# Editing a nanobody against an XRE family transcriptional regulator

The target is an XRE family transcriptional regulator from Pseudomonadota, or possibly one domain of it.

Target sequence: MSAPLKGPNPKAKLVSLRDVLAYNVRAQRVARALSQEELGFAAGLDRTFISQVERARVNVSIDNIERIAVALDVDPAQLFLRP

Starting nanobody, numbered sequentially rather than by an antibody scheme: EVQLVESGGGLVQPGGSLRLSCAASGFLFRYYTMSWVRQAPGKGLEWIGRIDSDGSTKYNPSLKSLVTISRDNSKNTLYLQMNSLRAEDTATYYCARNSGLAKLFPGAGLEAILYWGQGTTVTVSS

Here is the predicted structure of the unmutated complex.
Amino acid sequence: MSAPLKGPNPKAKLVSLRDVLAYNVRAQRVARALSQEELGFAAGLDRTFISQVERARVNVSIDNIERIAVALDVDPAQLFLRP
Amino acid sequence: EVQLVESGGGLVQPGGSLRLSCAASGFLFRYYTMSWVRQAPGKGLEWIGRIDSDGSTKYNPSLKSLVTISRDNSKNTLYLQMNSLRAEDTATYYCARNSGLAKLFPGAGLEAILYWGQGTTVTVSS
Repeated sequence: MSAPLKGPNPKAKLVSLRDVLAYNVRAQRVARALSQEELGFAAGLDRTFISQVERARVNVSIDNIERIAVALDVDPAQLFLRP
Repeated sequence: EVQLVESGGGLVQPGGSLRLSCAASGFLFRYYTMSWVRQAPGKGLEWIGRIDSDGSTKYNPSLKSLVTISRDNSKNTLYLQMNSLRAEDTATYYCARNSGLAKLFPGAGLEAILYWGQGTTVTVSS
């Protein structure tokens, strides 16, 4: 059985842009009830890459930011707004 | 601000061919799945097919021998090529943008569409 989707930690300290992107991608994904695998498939990226984005562990190209934003149906700029 | 503007409609003889264009603006066209839909006078909407961001296509089985969908991402333009037109192909043809999640729902033709153009009318008459 799959575990419930969990949003980002509201107390996370967002220092880098990778931290901000990680927070916002997870928040948007969970708000849409998508697993990391489903978001990856919709964006043409694998689940492991989505996991690494949400953990702020990977350099994300501008093109891949756009692919993720399109799958989430958000303006890419929104992924960089601080909560 | 999403805009989809169809063009290329008009009067055509039976057996003829026609290419419709759809100019897209206000969104990242190259990453979106796009669809064509038509509505004959007095009838419901009929999904024609779609083209994904990678260029792969899926068609309504009843129309797939008559139509070809293509895209030019450098011009933000979607195309519908129609061949061997008959009177029953008389309709308003709509360009449509699918949800960013369209790949998750491969059988969802009309239900995956969020934005519509105003349509261009094709009349097939001798």

Every structure and outcome here is a computer prediction, with nothing measured in the lab.

## Design 1: L101E/K103P

For the L101E/K103P variant, predicted binding to the target deteriorates. In the binder's CDR3 loop, L101 rests against target L34 and K103 against target F41. Once both change, the nanobody can't be placed reliably. A charge beside leucine or a proline constraining the loop could be responsible. The starting nanobody remains the parent sequence.

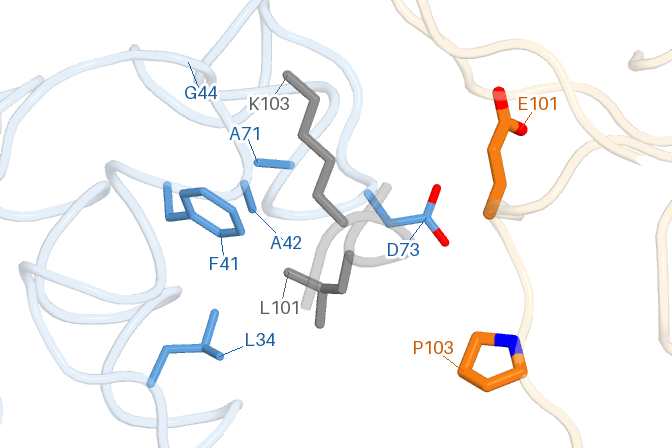
L101E/K103P laid onto the parent's pose near target L34 and F41, with old side chains gray, new ones orange and target residues blue. In every panel, a dashed line is a polar contact in that particular model; the text counts only contacts that most of the models share.

## Design 2: E111G

E111G is predicted to be roughly binding-neutral. Neither glutamate nor glycine at this CDR3 position makes lasting contact with the target, which may explain the tolerance. Binder Y31 loses its hydrogen bond to target E66, apparently at little cost. The edit isn't kept.

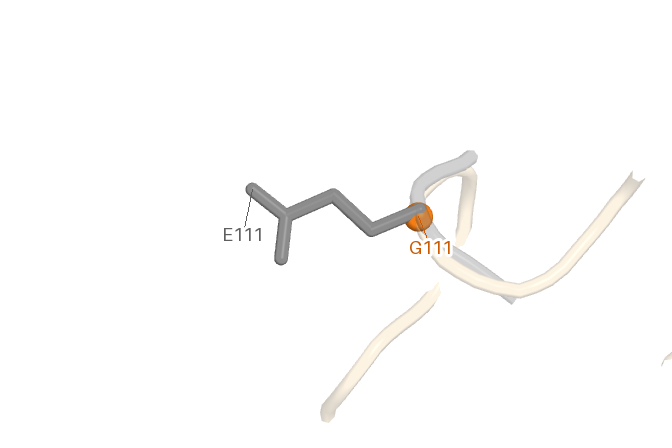
E111G, with no target residue near enough to draw.

## Design 3: Y31W

Here's the takeaway for Y31W: modelled binding improves. The CDR1 tyrosine lies against target E66, R67 and V70 and hydrogen-bonds to E66. Tryptophan does all of that and also reaches D63. Its larger ring system probably covers more of this helix while still offering a hydrogen-bond donor. Y31W joins the parent sequence.

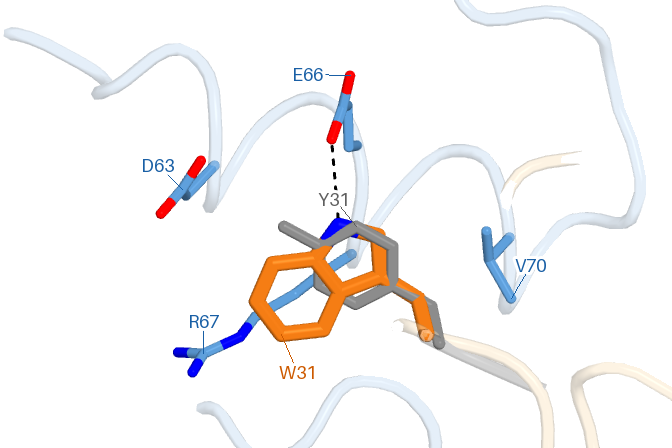
Y31W beside target D63, E66, R67 and V70.

## Design 4: W31N

Following W31N, the complex with the target is predicted to be far less stable. Tryptophan spans the target helix from D63 to V70, whereas the asparagine variant finds no clear binding position. Asparagine can donate hydrogen bonds too, so the broad ring surface is probably what's missing. W31 stays.

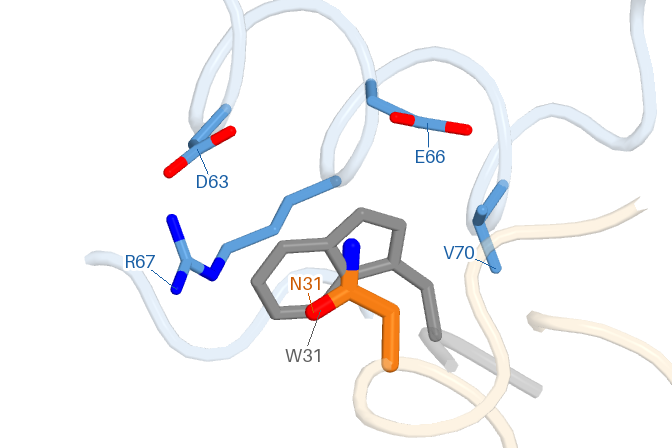
W31N with target D63, E66, R67 and V70.

## Design 5: Y32F/K103A

There is reason to expect that Y32F/K103A makes binding to the target much weaker. Binder Y32 touches target V70 and hydrogen-bonds to D73, while binder K103 meets target A42. Removing the hydroxyl and most of the lysine leaves the docking uncertain. Either loss could matter, and neither edit is kept.

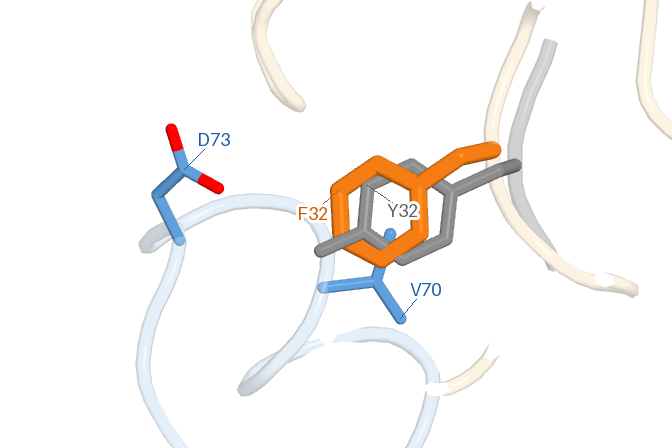
The Y32F edit near target V70 and D73.

## Design 6: G100W

For the G100W variant, computed binding deteriorates sharply. G100 in CDR3 only grazes target A42, V70 and A71, and with tryptophan no convincing complex forms. There may be too little room for the rings, or the loop may need glycine's flexibility. The parent sequence keeps G100.

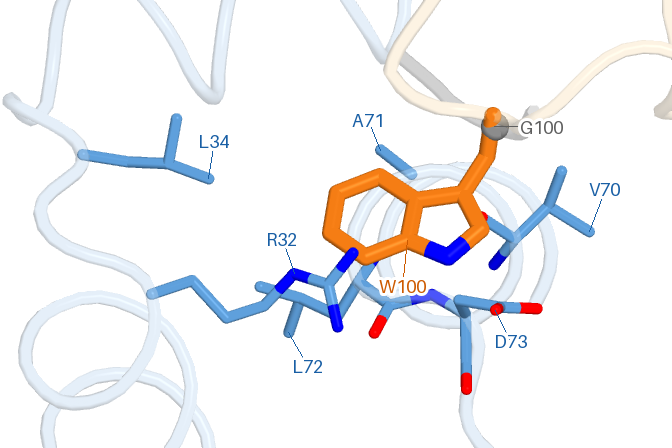
G100W laid onto the parent's pose, near target L34, V70, A71 and D73.

## Design 7: W31M

W31M is a predicted loss for binding. Tryptophan's fit along target D63, E66, R67 and V70 gives way to an ill-defined placement. Methionine is hydrophobic but has neither a flat ring nor a side-chain donor for E66, suggesting that greasiness alone isn't enough. The edit is dropped.

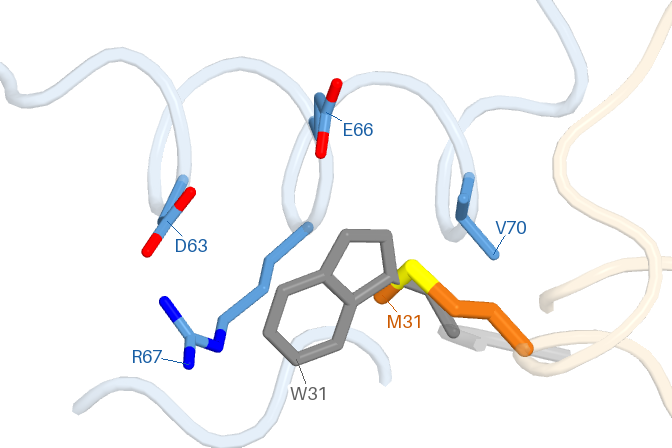
W31M alongside target D63, E66, R67 and V70.

## Design 8: R30N

Here's the takeaway for R30N: predicted binding deteriorates badly. R30 in CDR1 merely brushes target D63, yet the asparagine variant has no dependable binding mode. So slight a contact doesn't explain the drop, though arginine's attraction to the acidic surface may contribute. R30 is retained.

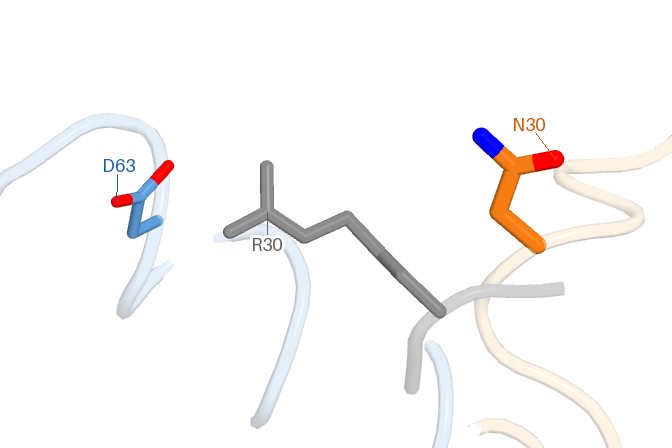
R30N near target D63.

## Design 9: Y32T

Following Y32T, the modelled complex is more stable. Threonine gives up tyrosine's hydrogen bond to target D73 and only skims V70. Binder R97 also loses its salt bridge to D73, and K103 its contact with target A42.

In exchange, binder R30 forms a salt bridge with target D63, while binder S99 and the G100 backbone hydrogen-bond to D73. The smaller side chain seems to let the loops settle differently. Y32T is carried forward.

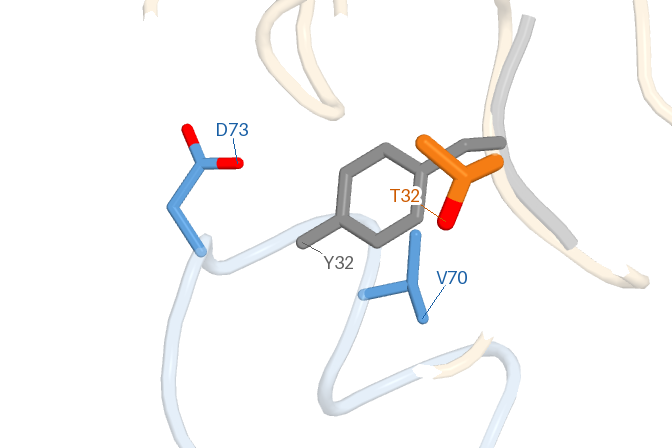
Y32T beside target V70 and D73.

## Design 10: R30Y

There is reason to expect that R30Y makes binding weaker. The salt bridge to target D63 disappears, and tyrosine finds no lasting contact of its own. Binder K103 also loses a hydrogen bond to the backbone of target F41. Both neutral replacements tried at position 30 point to a role for positive charge, and R30 stays.

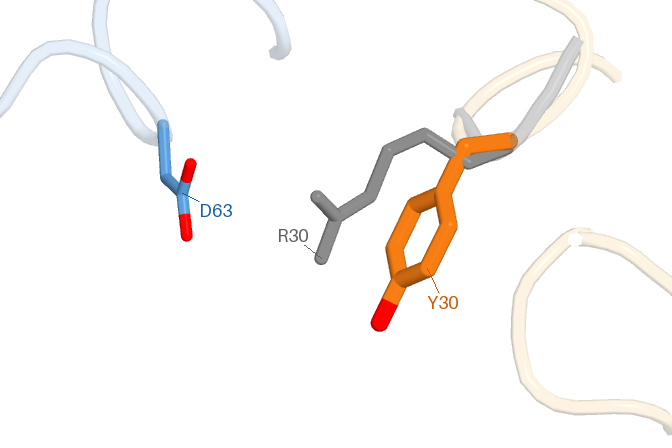
R30Y with target D63.

## Design 11: W31Y

For the W31Y variant, predicted binding persists about unchanged. Tyrosine still lies against target E66, R67 and V70, but lacks the D63 contact and the E66 hydrogen bond. An aromatic ring may suffice here, though the contacts don't show why those losses cost so little. The parent sequence keeps W31.

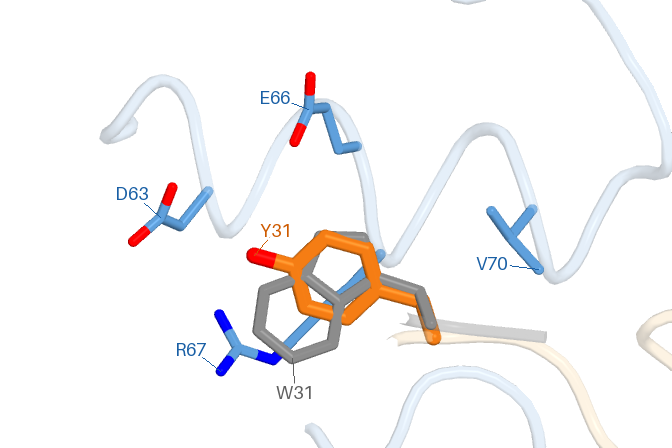
W31Y next to target D63, E66, R67 and V70.

## Design 12: L101W

L101W is a large predicted loss for binding. Binder L101 sits against target L34, a compact pairing of leucines, and with tryptophan the nanobody's position becomes unclear. Both side chains are hydrophobic, so size or shape is the likelier problem. The edit is discarded.

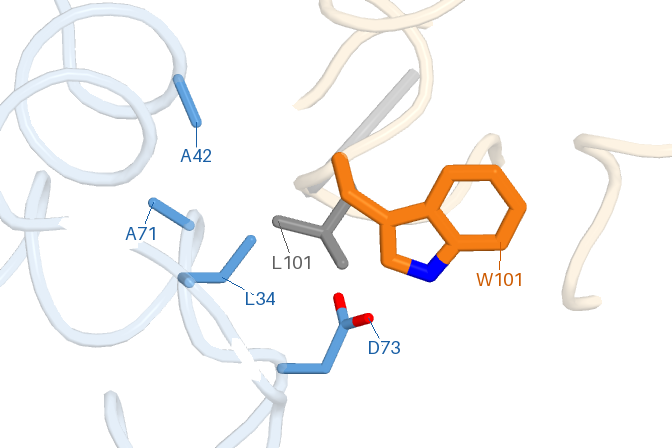
L101W near target L34, A42, A71 and D73.

## Design 13: L114K

Here's the takeaway for L114K: computed binding improves. L114 in CDR3 puts a nonpolar side chain against negatively charged target D73. Lysine preserves that contact and adds a salt bridge, the likely source of the gain. L114K enters the parent sequence.

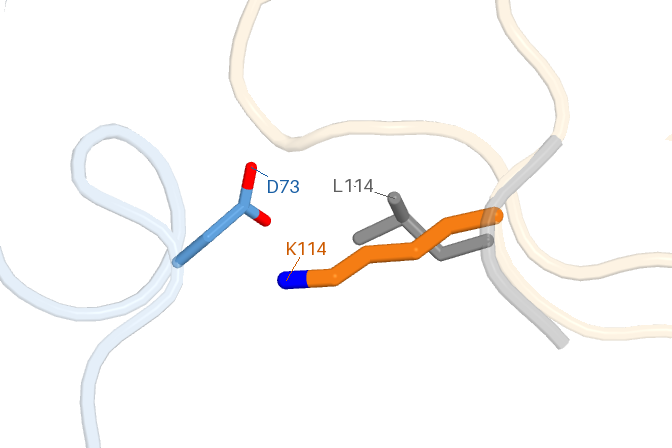
L114K beside target D73.

## Design 14: L104Y

Following L104Y, the complex is predicted to be much less stable. Like leucine, the CDR3 tyrosine rests on target E38 and F41, and it even adds a hydrogen bond to E38. However, binder K114 loses its salt bridge to target D73. The bulkier ring may shift the loop, costing more than the new bond earns. L104 stays.

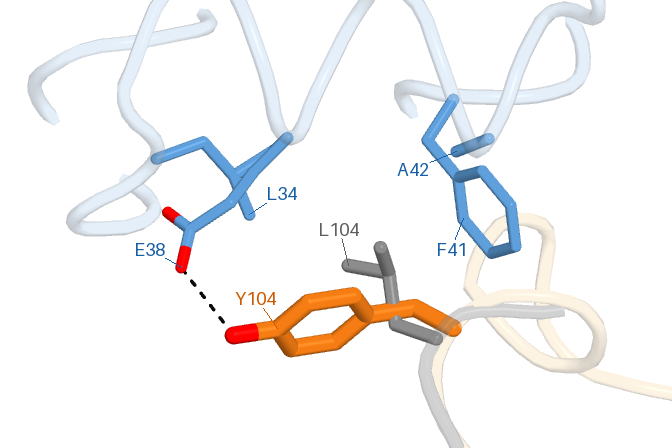
L104Y among target L34, E38, F41 and A42.

## Design 15: T33V/S99Y

There is reason to expect that T33V/S99Y makes binding stronger. CDR1 position 33 has no persistent target contact before or after. In CDR3, S99 hydrogen-bonds to target D73, whereas Y99 hardly meets it. The contacts don't explain the gain, and neither edit can be credited alone. Both are carried forward.

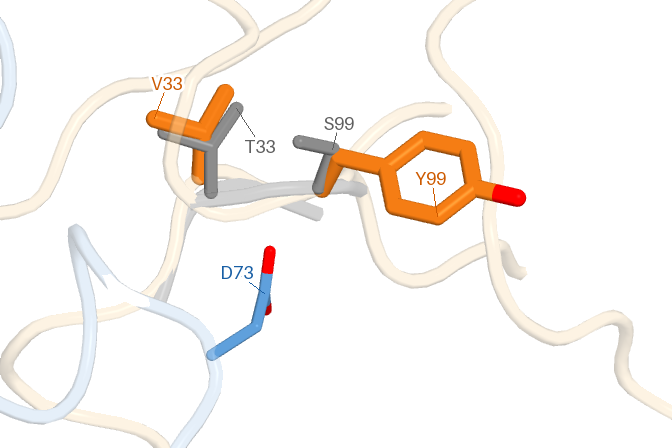
T33V/S99Y with target D73.

## Design 16: W31Y

For the W31Y variant of this updated parent sequence, predicted binding deteriorates. Tyrosine touches target D63, E66, R67 and V70, as tryptophan does, but hydrogen-bonds to D63 instead of E66. Its smaller ring or different partner may matter. The same edit is about neutral in design 11, so its effect appears to depend on the surrounding sequence. W31 is kept.

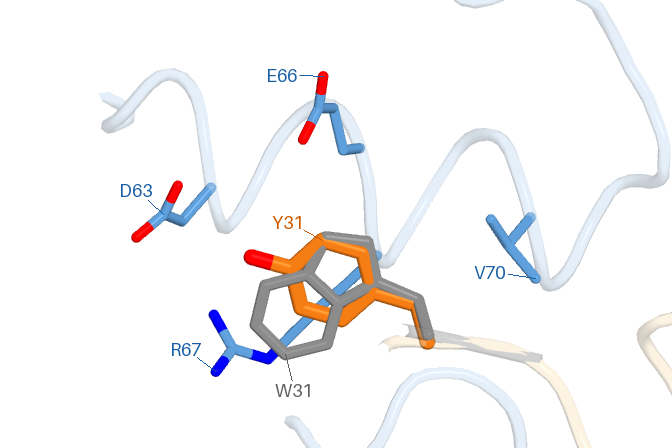
W31Y against target D63, E66, R67 and V70.

## The final nanobody: Y31W/Y32T/T33V/S99Y/L114K

Design 15 is the best overall. It is predicted to bind far better than the starting nanobody, with moderate confidence in the modelled interface.

Final sequence: EVQLVESGGGLVQPGGSLRLSCAASGFLFRWTVMSWVRQAPGKGLEWIGRIDSDGSTKYNPSLKSLVTISRDNSKNTLYLQMNSLRAEDTATYYCARNYGLAKLFPGAGLEAIKYWGQGTTVTVSS

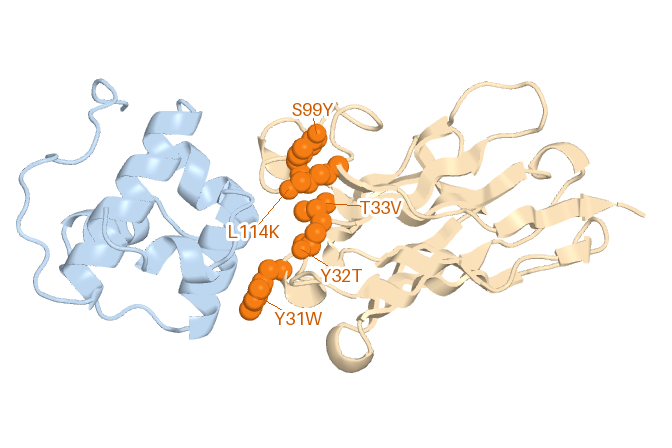
The whole final complex, with the target pale blue, the binder pale orange and side chains that differ from the start as orange spheres.

## What this target wants from a binder

Along the target helix from D63 to V70, the predictions favor a broad aromatic side chain at binder position 31. Tryptophan matches or beats tyrosine, while methionine and especially asparagine fall short. Nearby, they favor arginine at 30, facing target D63, and threonine over tyrosine at 32. Binder L28, never edited, rests on target E66, V70 and P76.

At target D73, they favor a lysine salt bridge from binder position 114 and glycine at 100, whose backbone supplies a hydrogen bond. Binder V33 and Y99 help when introduced together, for unclear reasons.

The rest of the modelled interface pairs binder L101 with target L34, L104 with E38 and F41, and K103 with F41 and A42. Both designs that replace K103 fare worse, though each carries a second edit. The predictions argue against removing the charge at 30 or the ring at 31, and against tryptophan at 100 or 101 and tyrosine at 104, where the smaller residues do far better.